# Designing a helical binder for FlgC

How can a small protein hold on to a surface where greasy side chains lie among polar and charged ones? The binder must cover the greasy patches without crowding them or burying a charge that has no partner. Our target is the flagellar basal-body rod protein FlgC, and the binder is a 66-residue minibinder with two helices joined by a loop. Every structure and binding outcome here comes from computation, not experiment.

Target sequence: MPSLMNIFSVAGSAMSAQAQRLNVTASNLANADSTTGPDGQPYKAKQVVFAVDPLGGAKSGSGQQVGGVQVTGVVDDPSPMKTSYDPSNPAANADGYVTMPNVDPVQEMVNMISASRSYQANVETLNTAKQLMLKTLTIGT

Starting binder: DSEEEEEELLERLDDLIDKAKRIANKVDRGFKKGGFNKKELLQDVSEMSQLAYEFLQLIEEIEEQQ

Here is the predicted structure of the unmutated complex.
């Protein structure tokens, strides 16, 4: 019984982490040409920080399953901002250059596809764990 | 009855799994077509995040009822 609940917890937390990764990557892609934010500054790409999430405070040797990945934070991507010559743009500087977000749309799409597939894999893990729980309850309640 | 409560929790879990599969497939279709609406994508990803949160809450409910 505890091992099935551990599988649920690991898969659920991994699903949450991948959904947050998707959210960050989708936001980056949606803002790839956002030159003007609330403070007049261009959008700066974000990236997630991951850590291994031992189940519910689990430690090595505790009998808890070590597994899951957890997002521990969202930070600014340190990559340099991009520059585009567009003197008719209201955000252009005196030389006619616009500071653009440091978003690589191709890389963001690759990241979204990867996170989406991981999310789906974790959903299938949840489904399998549910089926095993059903069989356990049917056989040995 | 304990069996009926367990079946109800499993039905809720099935519903969340189905919703998660549907939204993930919708996002994947957008990738395969090579185009997507940015606003719709952000809404879909937000729903994926909400479903993950609901899964974790449901697991906590099951543990509390033990």
């Amino acid at each position: 019984m505890p091992s099935l609940m551990n599988i649920f917890s690991v898969a659920g937390s991994a699903m949450s982490a991948q959904a947050q990764r998707l959210n960050v990557t989708a936001s980056n892609l949606a803002n790839a040409d956002s030159t003007t934010g609330p403070d007049g500054q261009p959008y700066k790409a974000k990236q997630v920080v991951f850590a291994v999430d031992p189940l519910g405070g689990a430690k090595s040797g505790s009998g808890q399953q070590v597994g899951g990945v957890q997002v521990t934070g969202v930070v600014d991507d340190p990559s340099p901002m991009k520059t585009s010559y567009d003197p008719s743009n209201p955000a252009a500087n005196a030389d006619g250059y616009v500071t653009m977000p440091n978003v690589d749309p191709v890389q963001e799409m690759v990241n979204m596809i990867s996170a989406s597939r991981s999310y789906q894999a974790n959903v299938e893990t949840l489904n399998t764990a549910k089926q095993l729980m059903l069989k356990t309850l049917t056989i040995g309640t | 009855d304990s069996e009926e409560e367990e079946e109800e929790l499993l039905e809720r879990l099935d519903d969340l799994i189905d919703k998660a599969k549907r939204i993930a497939n919708k996002v994947d279709r957008g990738f395969k077509k090579g185009g997507f609406n940015k606003k719709e994508l952000l809404q879909d990803v937000s729903e994926m995040s909400q479903l993950a949160y609901e899964f974790l809450q449901l697991i906590e409910e099951i543990e509390e009822q033990q």

Each step changes the current lead, meaning the best design so far, and the changes are kept only if they produce a new lead. Changed positions always belong to the binder.

## 1. Positions 36 and 51

Problem: We change F to E at position 36 and L to K at position 51. In the loop, F36 rests on target L29 and M109, while L51 in helix 2 grazes target M15 and Y119. Can charges serve here?

Solution: Predicted affinity decreases. E36 has no steady partner, and K51 only brushes Y119. Charged groups probably suit these greasy surroundings poorly.

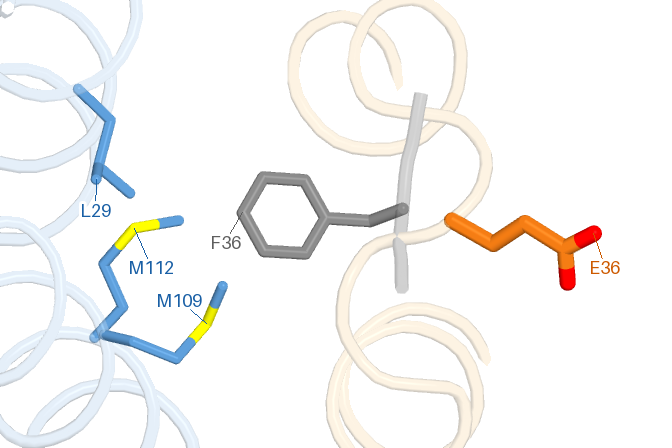
F to E at position 36 near target L29, M109 and M112, with the old side chain gray, the new one orange and the target's residues blue. Each close-up shows one of several predicted models, with close polar atoms joined by dashes; some don't hold up in repeat predictions, and the text doesn't count them.

## 2. Positions 24 and 25

Problem: Helix 1 takes A to G at position 24 and N to G at position 25. A24 lies against target Y119 and Q120, and both binder residues hydrogen-bond to Q120. What happens without their side chains?

Solution: The design is expected to be a weaker binder. Both glycines hardly reach Q120, and their flexibility may loosen the helix. New polar contacts elsewhere do not compensate.

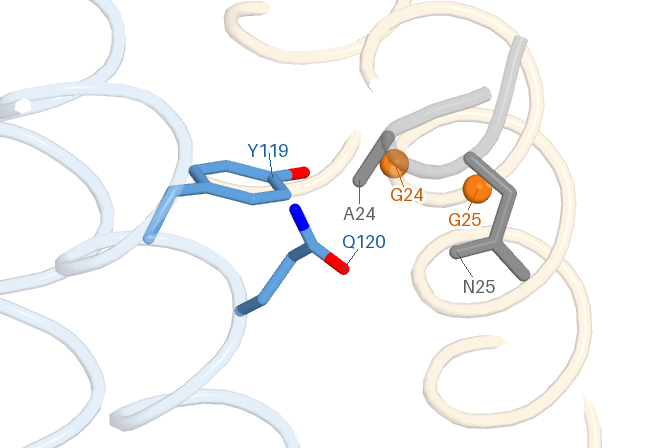
A to G at position 24 and N to G at position 25, beside target Y119 and Q120.

## 3. Positions 13 and 36

Problem: Now come L to A at position 13 and F to P at position 36. L13 in helix 1 meets target F8 and K130, and F36 covers target L29 and M109. Will smaller residues do?

Solution: This pair comes out behind in the prediction. A13 loses steady contact and P36 keeps only M109, so reduced nonpolar packing is a plausible cause.

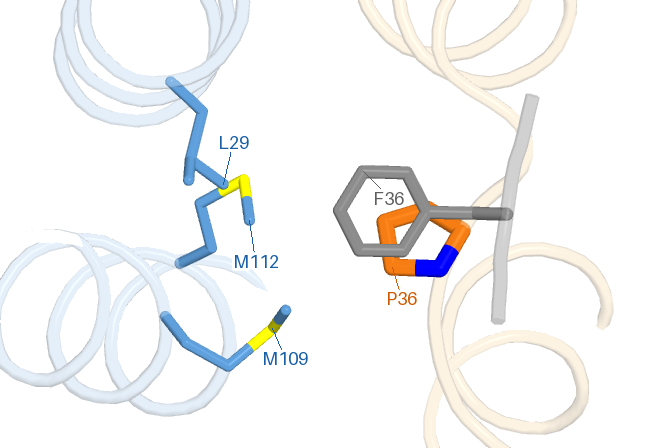
F to P at position 36, near target L29, M109 and M112.

## 4. Positions 14 and 31

Problem: We try D to R at position 14 and F to Y at position 31, both in helix 1. D14 forms a salt bridge with target K130, and F31 leans on target M112 and I113. How do a reversed charge and an added hydroxyl fare?

Solution: Predicted affinity decreases sharply, and the binder cannot be placed reliably. Repulsion between R14 and K130 is a reasonable suspect, though Y31 may contribute.

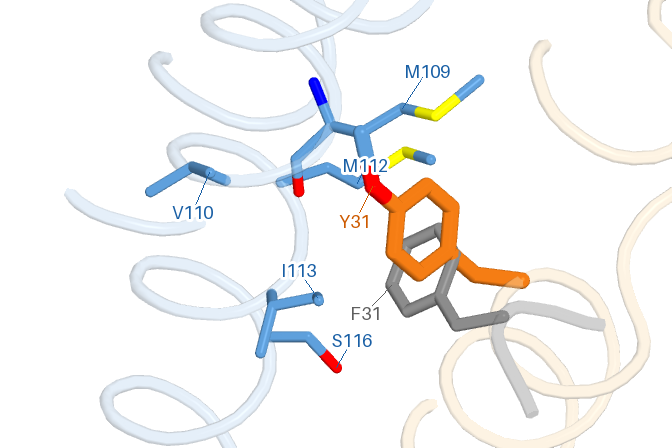
F to Y at position 31, near target M109, M112, I113 and S116.

## 5. Positions 41 and 45

Problem: Helix 2 takes L to V at position 41 and V to L at position 45. L41 touches target A26 and M112, and V45 touches target L22 and N23. Can they trade sizes?

Solution: The design is less likely to bind, by the model, and its placement is uncertain. Composition is unchanged, so side-chain shape at each site may matter.

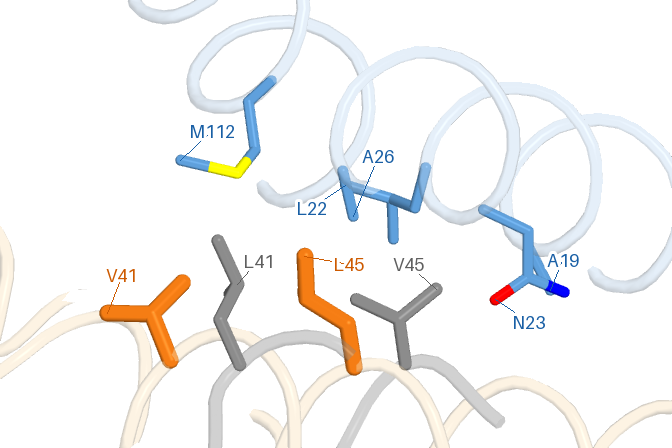
L to V at position 41 and V to L at position 45, near target L22, N23, A26 and M112.

## 6. Positions 36 and 42

Problem: Consider F to Y at position 36 and L to V at position 42. F36 contacts target L29 and M109, while L42 in helix 2 spans target A26, S27 and A30. Do these modest changes matter?

Solution: Predicted affinity is about the same, and the lead stays. Neither new residue holds a steady contact, although binder F31 gains target S116. The contacts leave this tolerance largely unexplained.

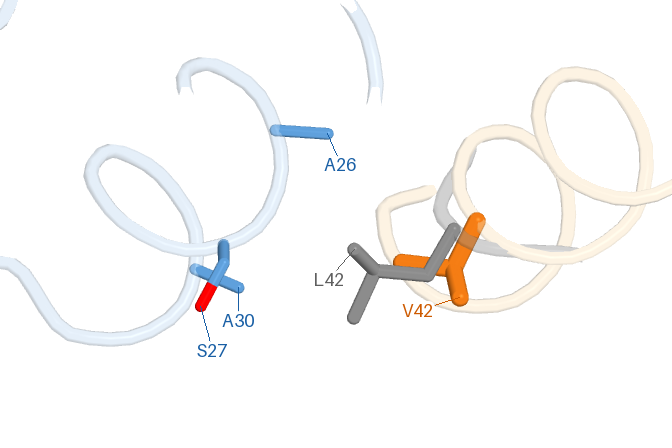
L to V at position 42, beside target A26, S27 and A30.

## 7. Positions 14 and 17

Problem: We make D to Q at position 14 and I to E at position 17. D14 pairs with target K130, and I17 sits on target L126 and N127. Can the negative charge move one turn along helix 1?

Solution: The move is expected to reduce affinity. E17 takes over the salt bridge and Q14 hydrogen-bonds to K130, but packing on L126 disappears. The relocated bridge may not repay that loss.

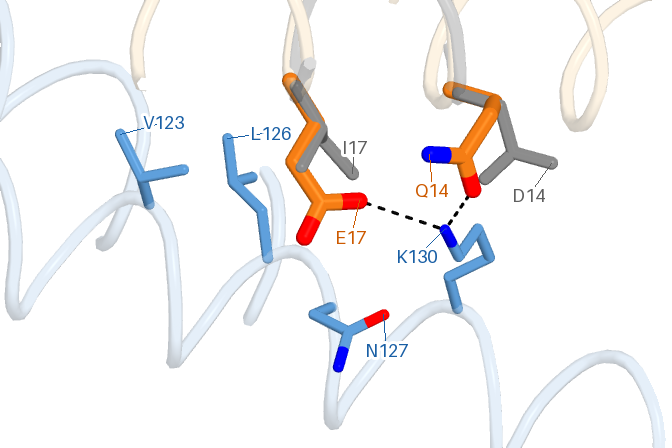
D to Q at position 14 and I to E at position 17, near target L126, N127 and K130.

## 8. Positions 36 and 51

Problem: Next are F to L at position 36 and L to A at position 51. F36 lies on target L29 and M109, and L51 skims target M15 and Y119. Is staying nonpolar enough?

Solution: Predicted affinity decreases. L36 shifts to target M112, and A51 has no lasting contact. Binder A20, A24 and M48 lose some packing while L9 and L13 gain some, suggesting a less favorable seating.

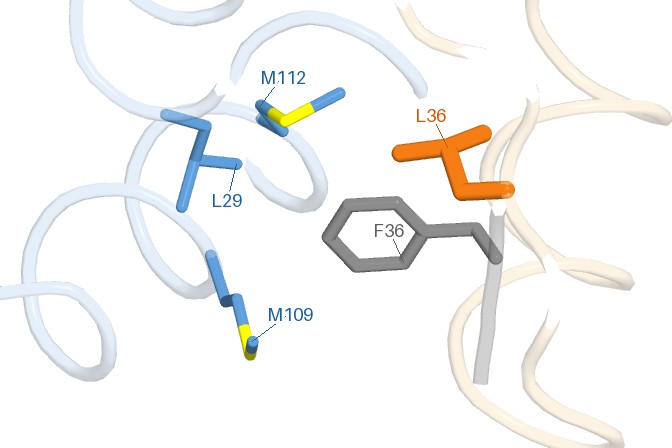
F to L at position 36, near target L29, M109 and M112.

## 9. Positions 21 and 55

Problem: We change K to P at position 21 and F to I at position 55. K21 in helix 1 touches target V123, and F55 in helix 2 touches target L126. How do the helices respond?

Solution: A weaker binder is expected. P21 still reaches V123, and I55 turns to target M15. Proline lacks the amide hydrogen needed within a helix, which may explain the decline.

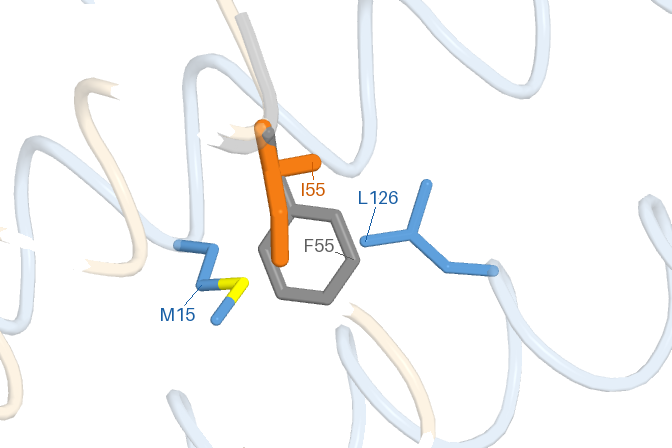
F to I at position 55, near target M15 and L126.

## 10. Positions 13 and 28

Problem: Helix 1 receives L to M at position 13 and D to E at position 28. L13 contacts target F8 and K130, while D28 hardly reaches target Q120. What does extra length do?

Solution: The pair comes out ahead in the prediction and becomes the current lead. M13 adds target M133 to its contacts. E28 forms a salt bridge with target R117 and a hydrogen bond with Q120. Longer reach could help at either position.

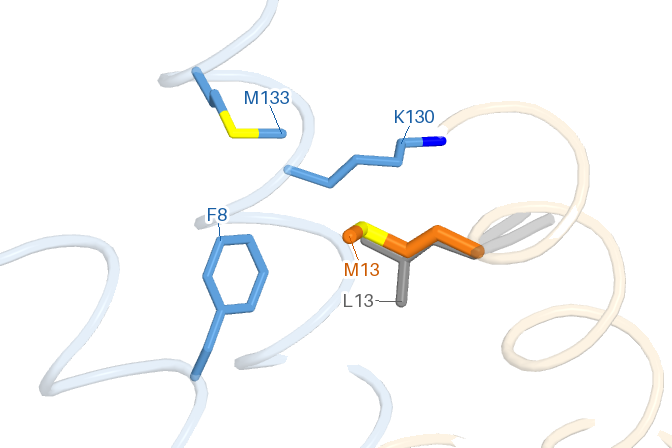
L to M at position 13, near target F8, K130 and M133.

## 11. Positions 20 and 42

Problem: We try A to P at position 20 and L to Y at position 42. In the current lead, A20 nestles against target Y119 and V123, and L42 against target A26. Do rings fit here?

Solution: The design is far less likely to bind, by the model, and no dependable arrangement emerges. Proline may distort helix 1, and tyrosine may crowd the target helix.

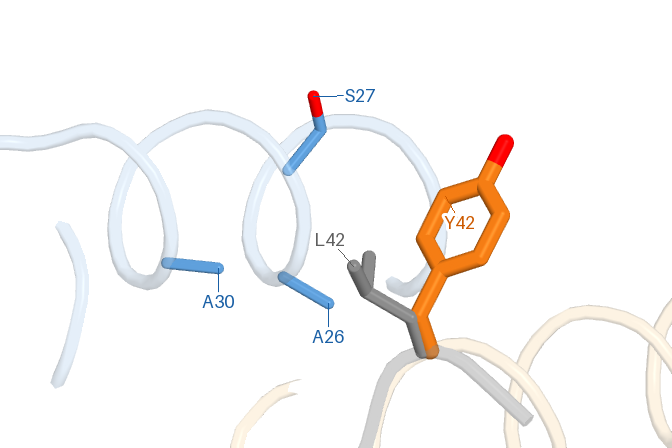
L to Y at position 42, beside target A26, S27 and A30.

## 12. Positions 42 and 56

Problem: Helix 2 takes L to I at position 42 and L to H at position 56. L42 rests on target A26, and L56 on target G12. How replaceable are these leucines?

Solution: Predicted affinity decreases greatly, with no trustworthy model of the complex. Since valine was tolerated at 42 in step 6, suspicion falls more on the polar histidine ring pressed against G12, though neither change is tested alone.

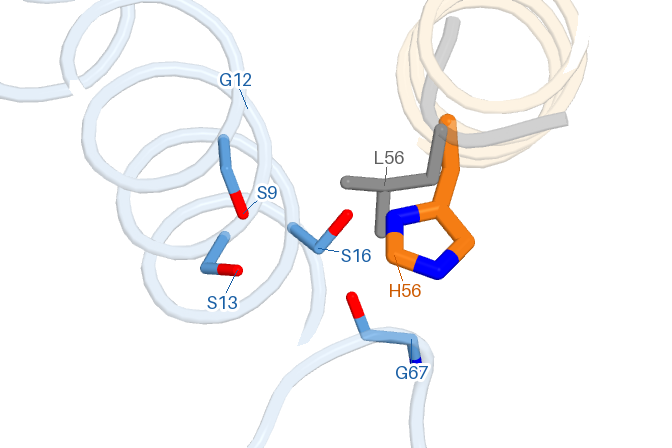
L to H at position 56, near target S9, G12, S13 and S16.

## 13. Positions 27 and 55

Problem: We make V to A at position 27 and F to N at position 55. V27 in helix 1 brushes target M112, while F55 now covers target F8, G12 and L126. Is their bulk needed?

Solution: These changes are expected to reduce affinity. A27 has no stable contact, and N55 only grazes target M15 and L126. A short polar amide probably covers this greasy patch poorly.

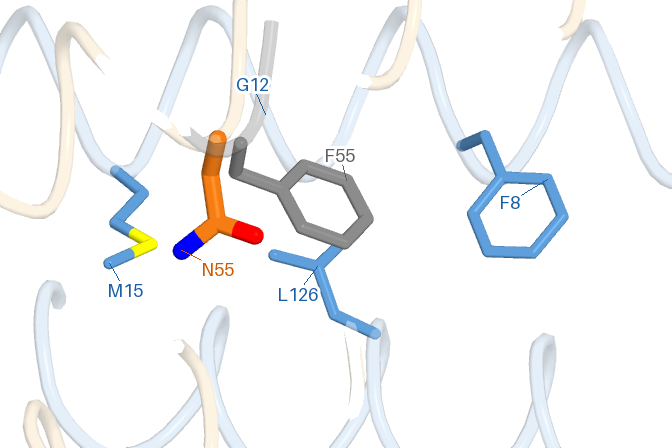
F to N at position 55, near target F8, G12, M15 and L126.

## 14. Positions 14 and 24

Problem: Now take D to S at position 14 and A to K at position 24. D14 pairs with target K130, and A24 fits against target Y119 and Q120. What follows from removing one charge and adding another?

Solution: The design comes out behind in the prediction. S14 offers K130 a hydrogen bond in place of the salt bridge. K24 keeps both neighbors, but binder E28 loses its bond to Q120, possibly through crowding.

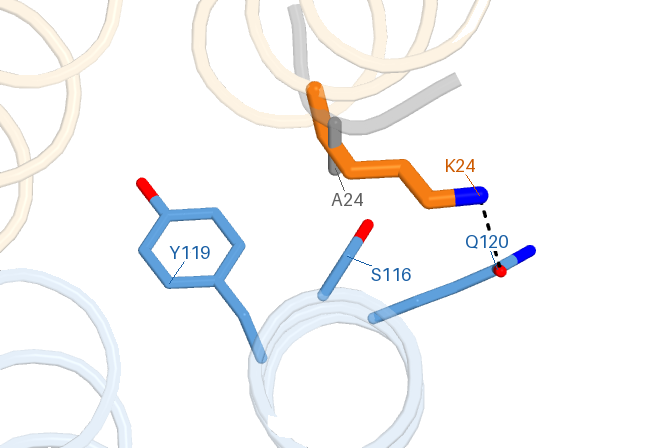
A to K at position 24, near target S116, Y119 and Q120.

## 15. Positions 49 and 55

Problem: Helix 2 receives S to N at position 49 and F to M at position 55. S49 hydrogen-bonds to target N23, and F55 covers target F8, G12 and L126. How do an amide and a flexible chain compare?

Solution: Predicted affinity increases, making this the current lead. N49 packs against target A19 and hydrogen-bonds to the backbone of A19 and Q20, while M55 settles on target M15. The backbone bonds may help, but the two changes cannot be separated.

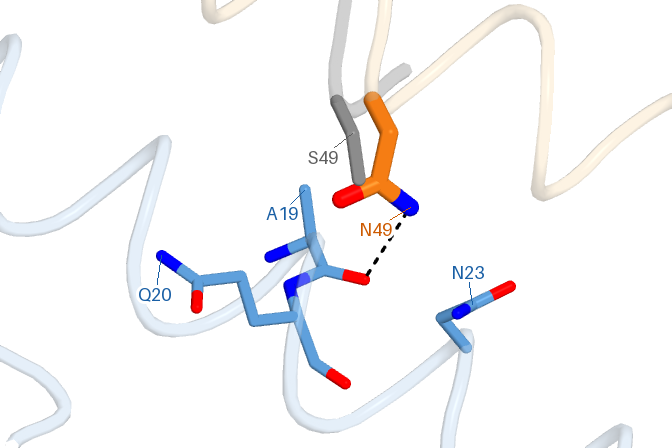
S to N at position 49, near target A19, Q20 and N23.

## 16. Positions 24 and 31

Problem: We try A to D at position 24 and F to Y at position 31. A24 meets target Y119 and Q120, and F31 sits among target L29, M109, M112 and I113. Are polar groups welcome?

Solution: The result is expected to be a weaker binder. D24 hydrogen-bonds to target S116, but it and binder E28 lose their hold on Q120. Y31 trades L29 for S116. Burying either polar group could be costly.

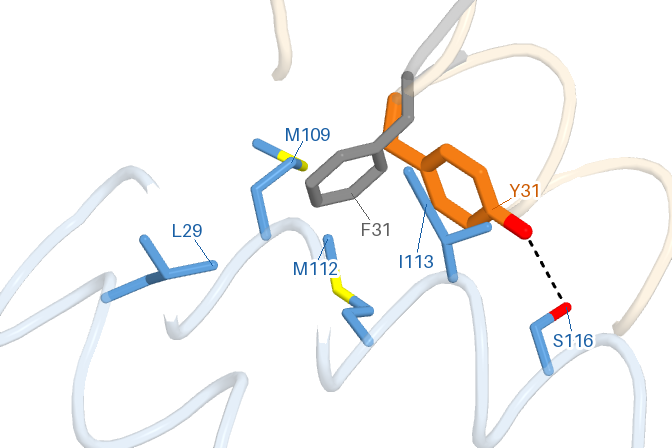
F to Y at position 31, near target L29, M109, M112, I113 and S116.

## 17. Positions 52 and 59

Problem: Helix 2 takes A to F at position 52 and I to Y at position 59. A52 lies against target M15 and S16, and I59 against target F8. What do larger rings bring?

Solution: The pair comes out far behind in the prediction. F52 adds target G12, and Y59 packs on target M5 and bonds to its backbone. However, binder L10 and N49 lose contacts, so the bulk may be wedging the helices apart from the target.

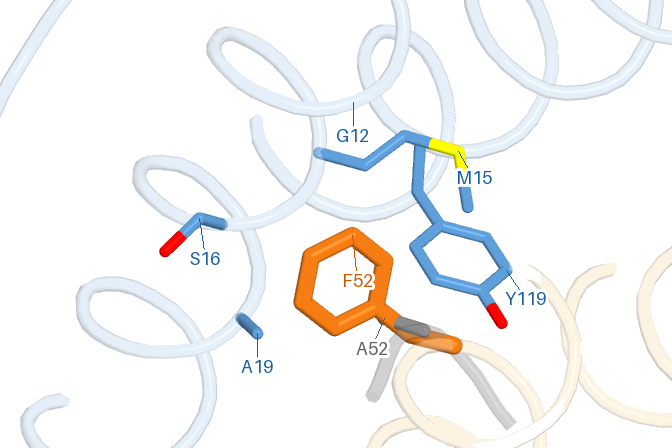
A to F at position 52, near target G12, M15, S16 and A19.

## 18. Positions 6 and 63

Problem: Near the binder's ends, we change E to I at position 6 and E to D at position 63. E6 touches target L137, while E63 touches target M5 and hydrogen-bonds to target S9. Do these outlying positions matter?

Solution: The changes are expected to enhance affinity, and both enter the current lead. I6 stays on L137, and D63 keeps M5 but loses S9. The contacts show no obvious gain, though isoleucine plausibly suits a leucine neighbor better than glutamate does.

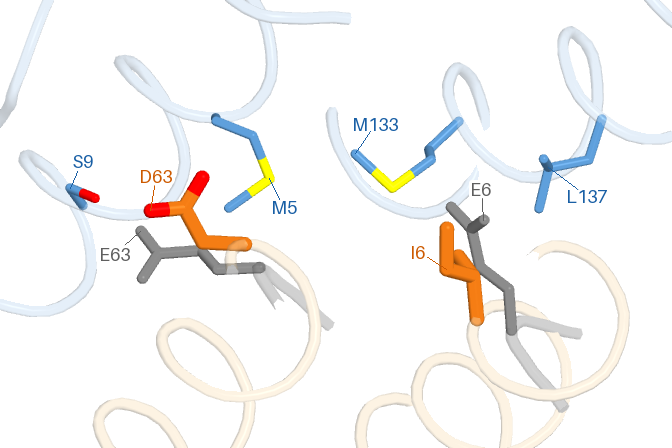
E to I at position 6 and E to D at position 63, near target M5, S9, M133 and L137.

## 19. Positions 7 and 62

Problem: We make E to D at position 7 and I to W at position 62. E7 in helix 1 skims target L134 and L137, and I62 in helix 2 contacts target M5 and M133. What does tryptophan do here?

Solution: Predicted affinity is essentially unchanged, so the lead stays. W62 additionally reaches target F8, while D7 has no steady partner. Added contact need not improve a prediction.

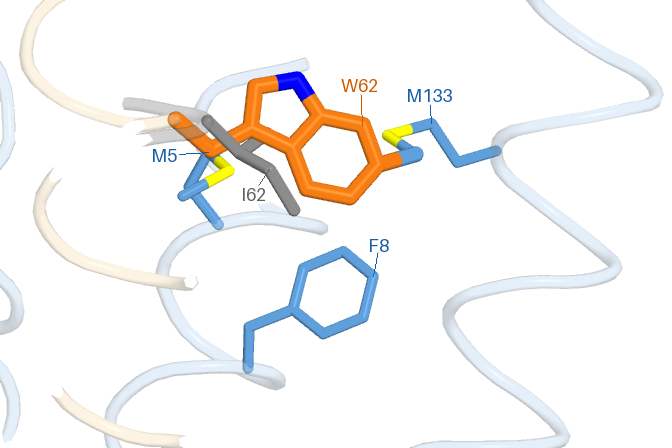
I to W at position 62, near target M5, F8 and M133.

## What FlgC wants from a binder

The best design is the lead from step 18. It carries I6, M13, E28, N49, M55 and D63, has a confidently modelled interface, and is expected to be a much stronger binder than the start.

Final binder: DSEEEIEELLERMDDLIDKAKRIANKVERGFKKGGFNKKELLQDVSEMNQLAYEMLQLIEEIDEQQ

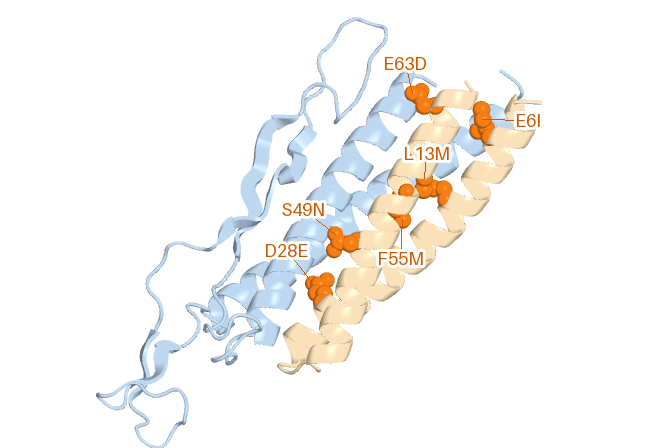
The final complex, with the target pale blue, the binder pale orange and side chains that differ from the start shown as orange spheres.

Because changes come in pairs, lessons about single positions remain inferences. The predictions favor a long nonpolar face. In binder helix 1, I6, L10 and I17 cover target L137, L134, M133 and L126, and F31 meets target L29, M109 and M112. In helix 2, L41, V45, M48, M55, L56 and I59 follow the target from A26 to F8. Small alanines suit the close approaches at binder positions 20, 24 and 52, and an aromatic residue appears preferable at loop position 36.

The favored polar residues have specific partners: binder D14 with target K130, E28 with target R117, and N49 with the target backbone at A19 and Q20. The predictions disfavor designs that give up the acid at 14, put proline or paired glycines within helix 1, place polar groups on greasy patches, or add bulky rings at 52 and 59 together.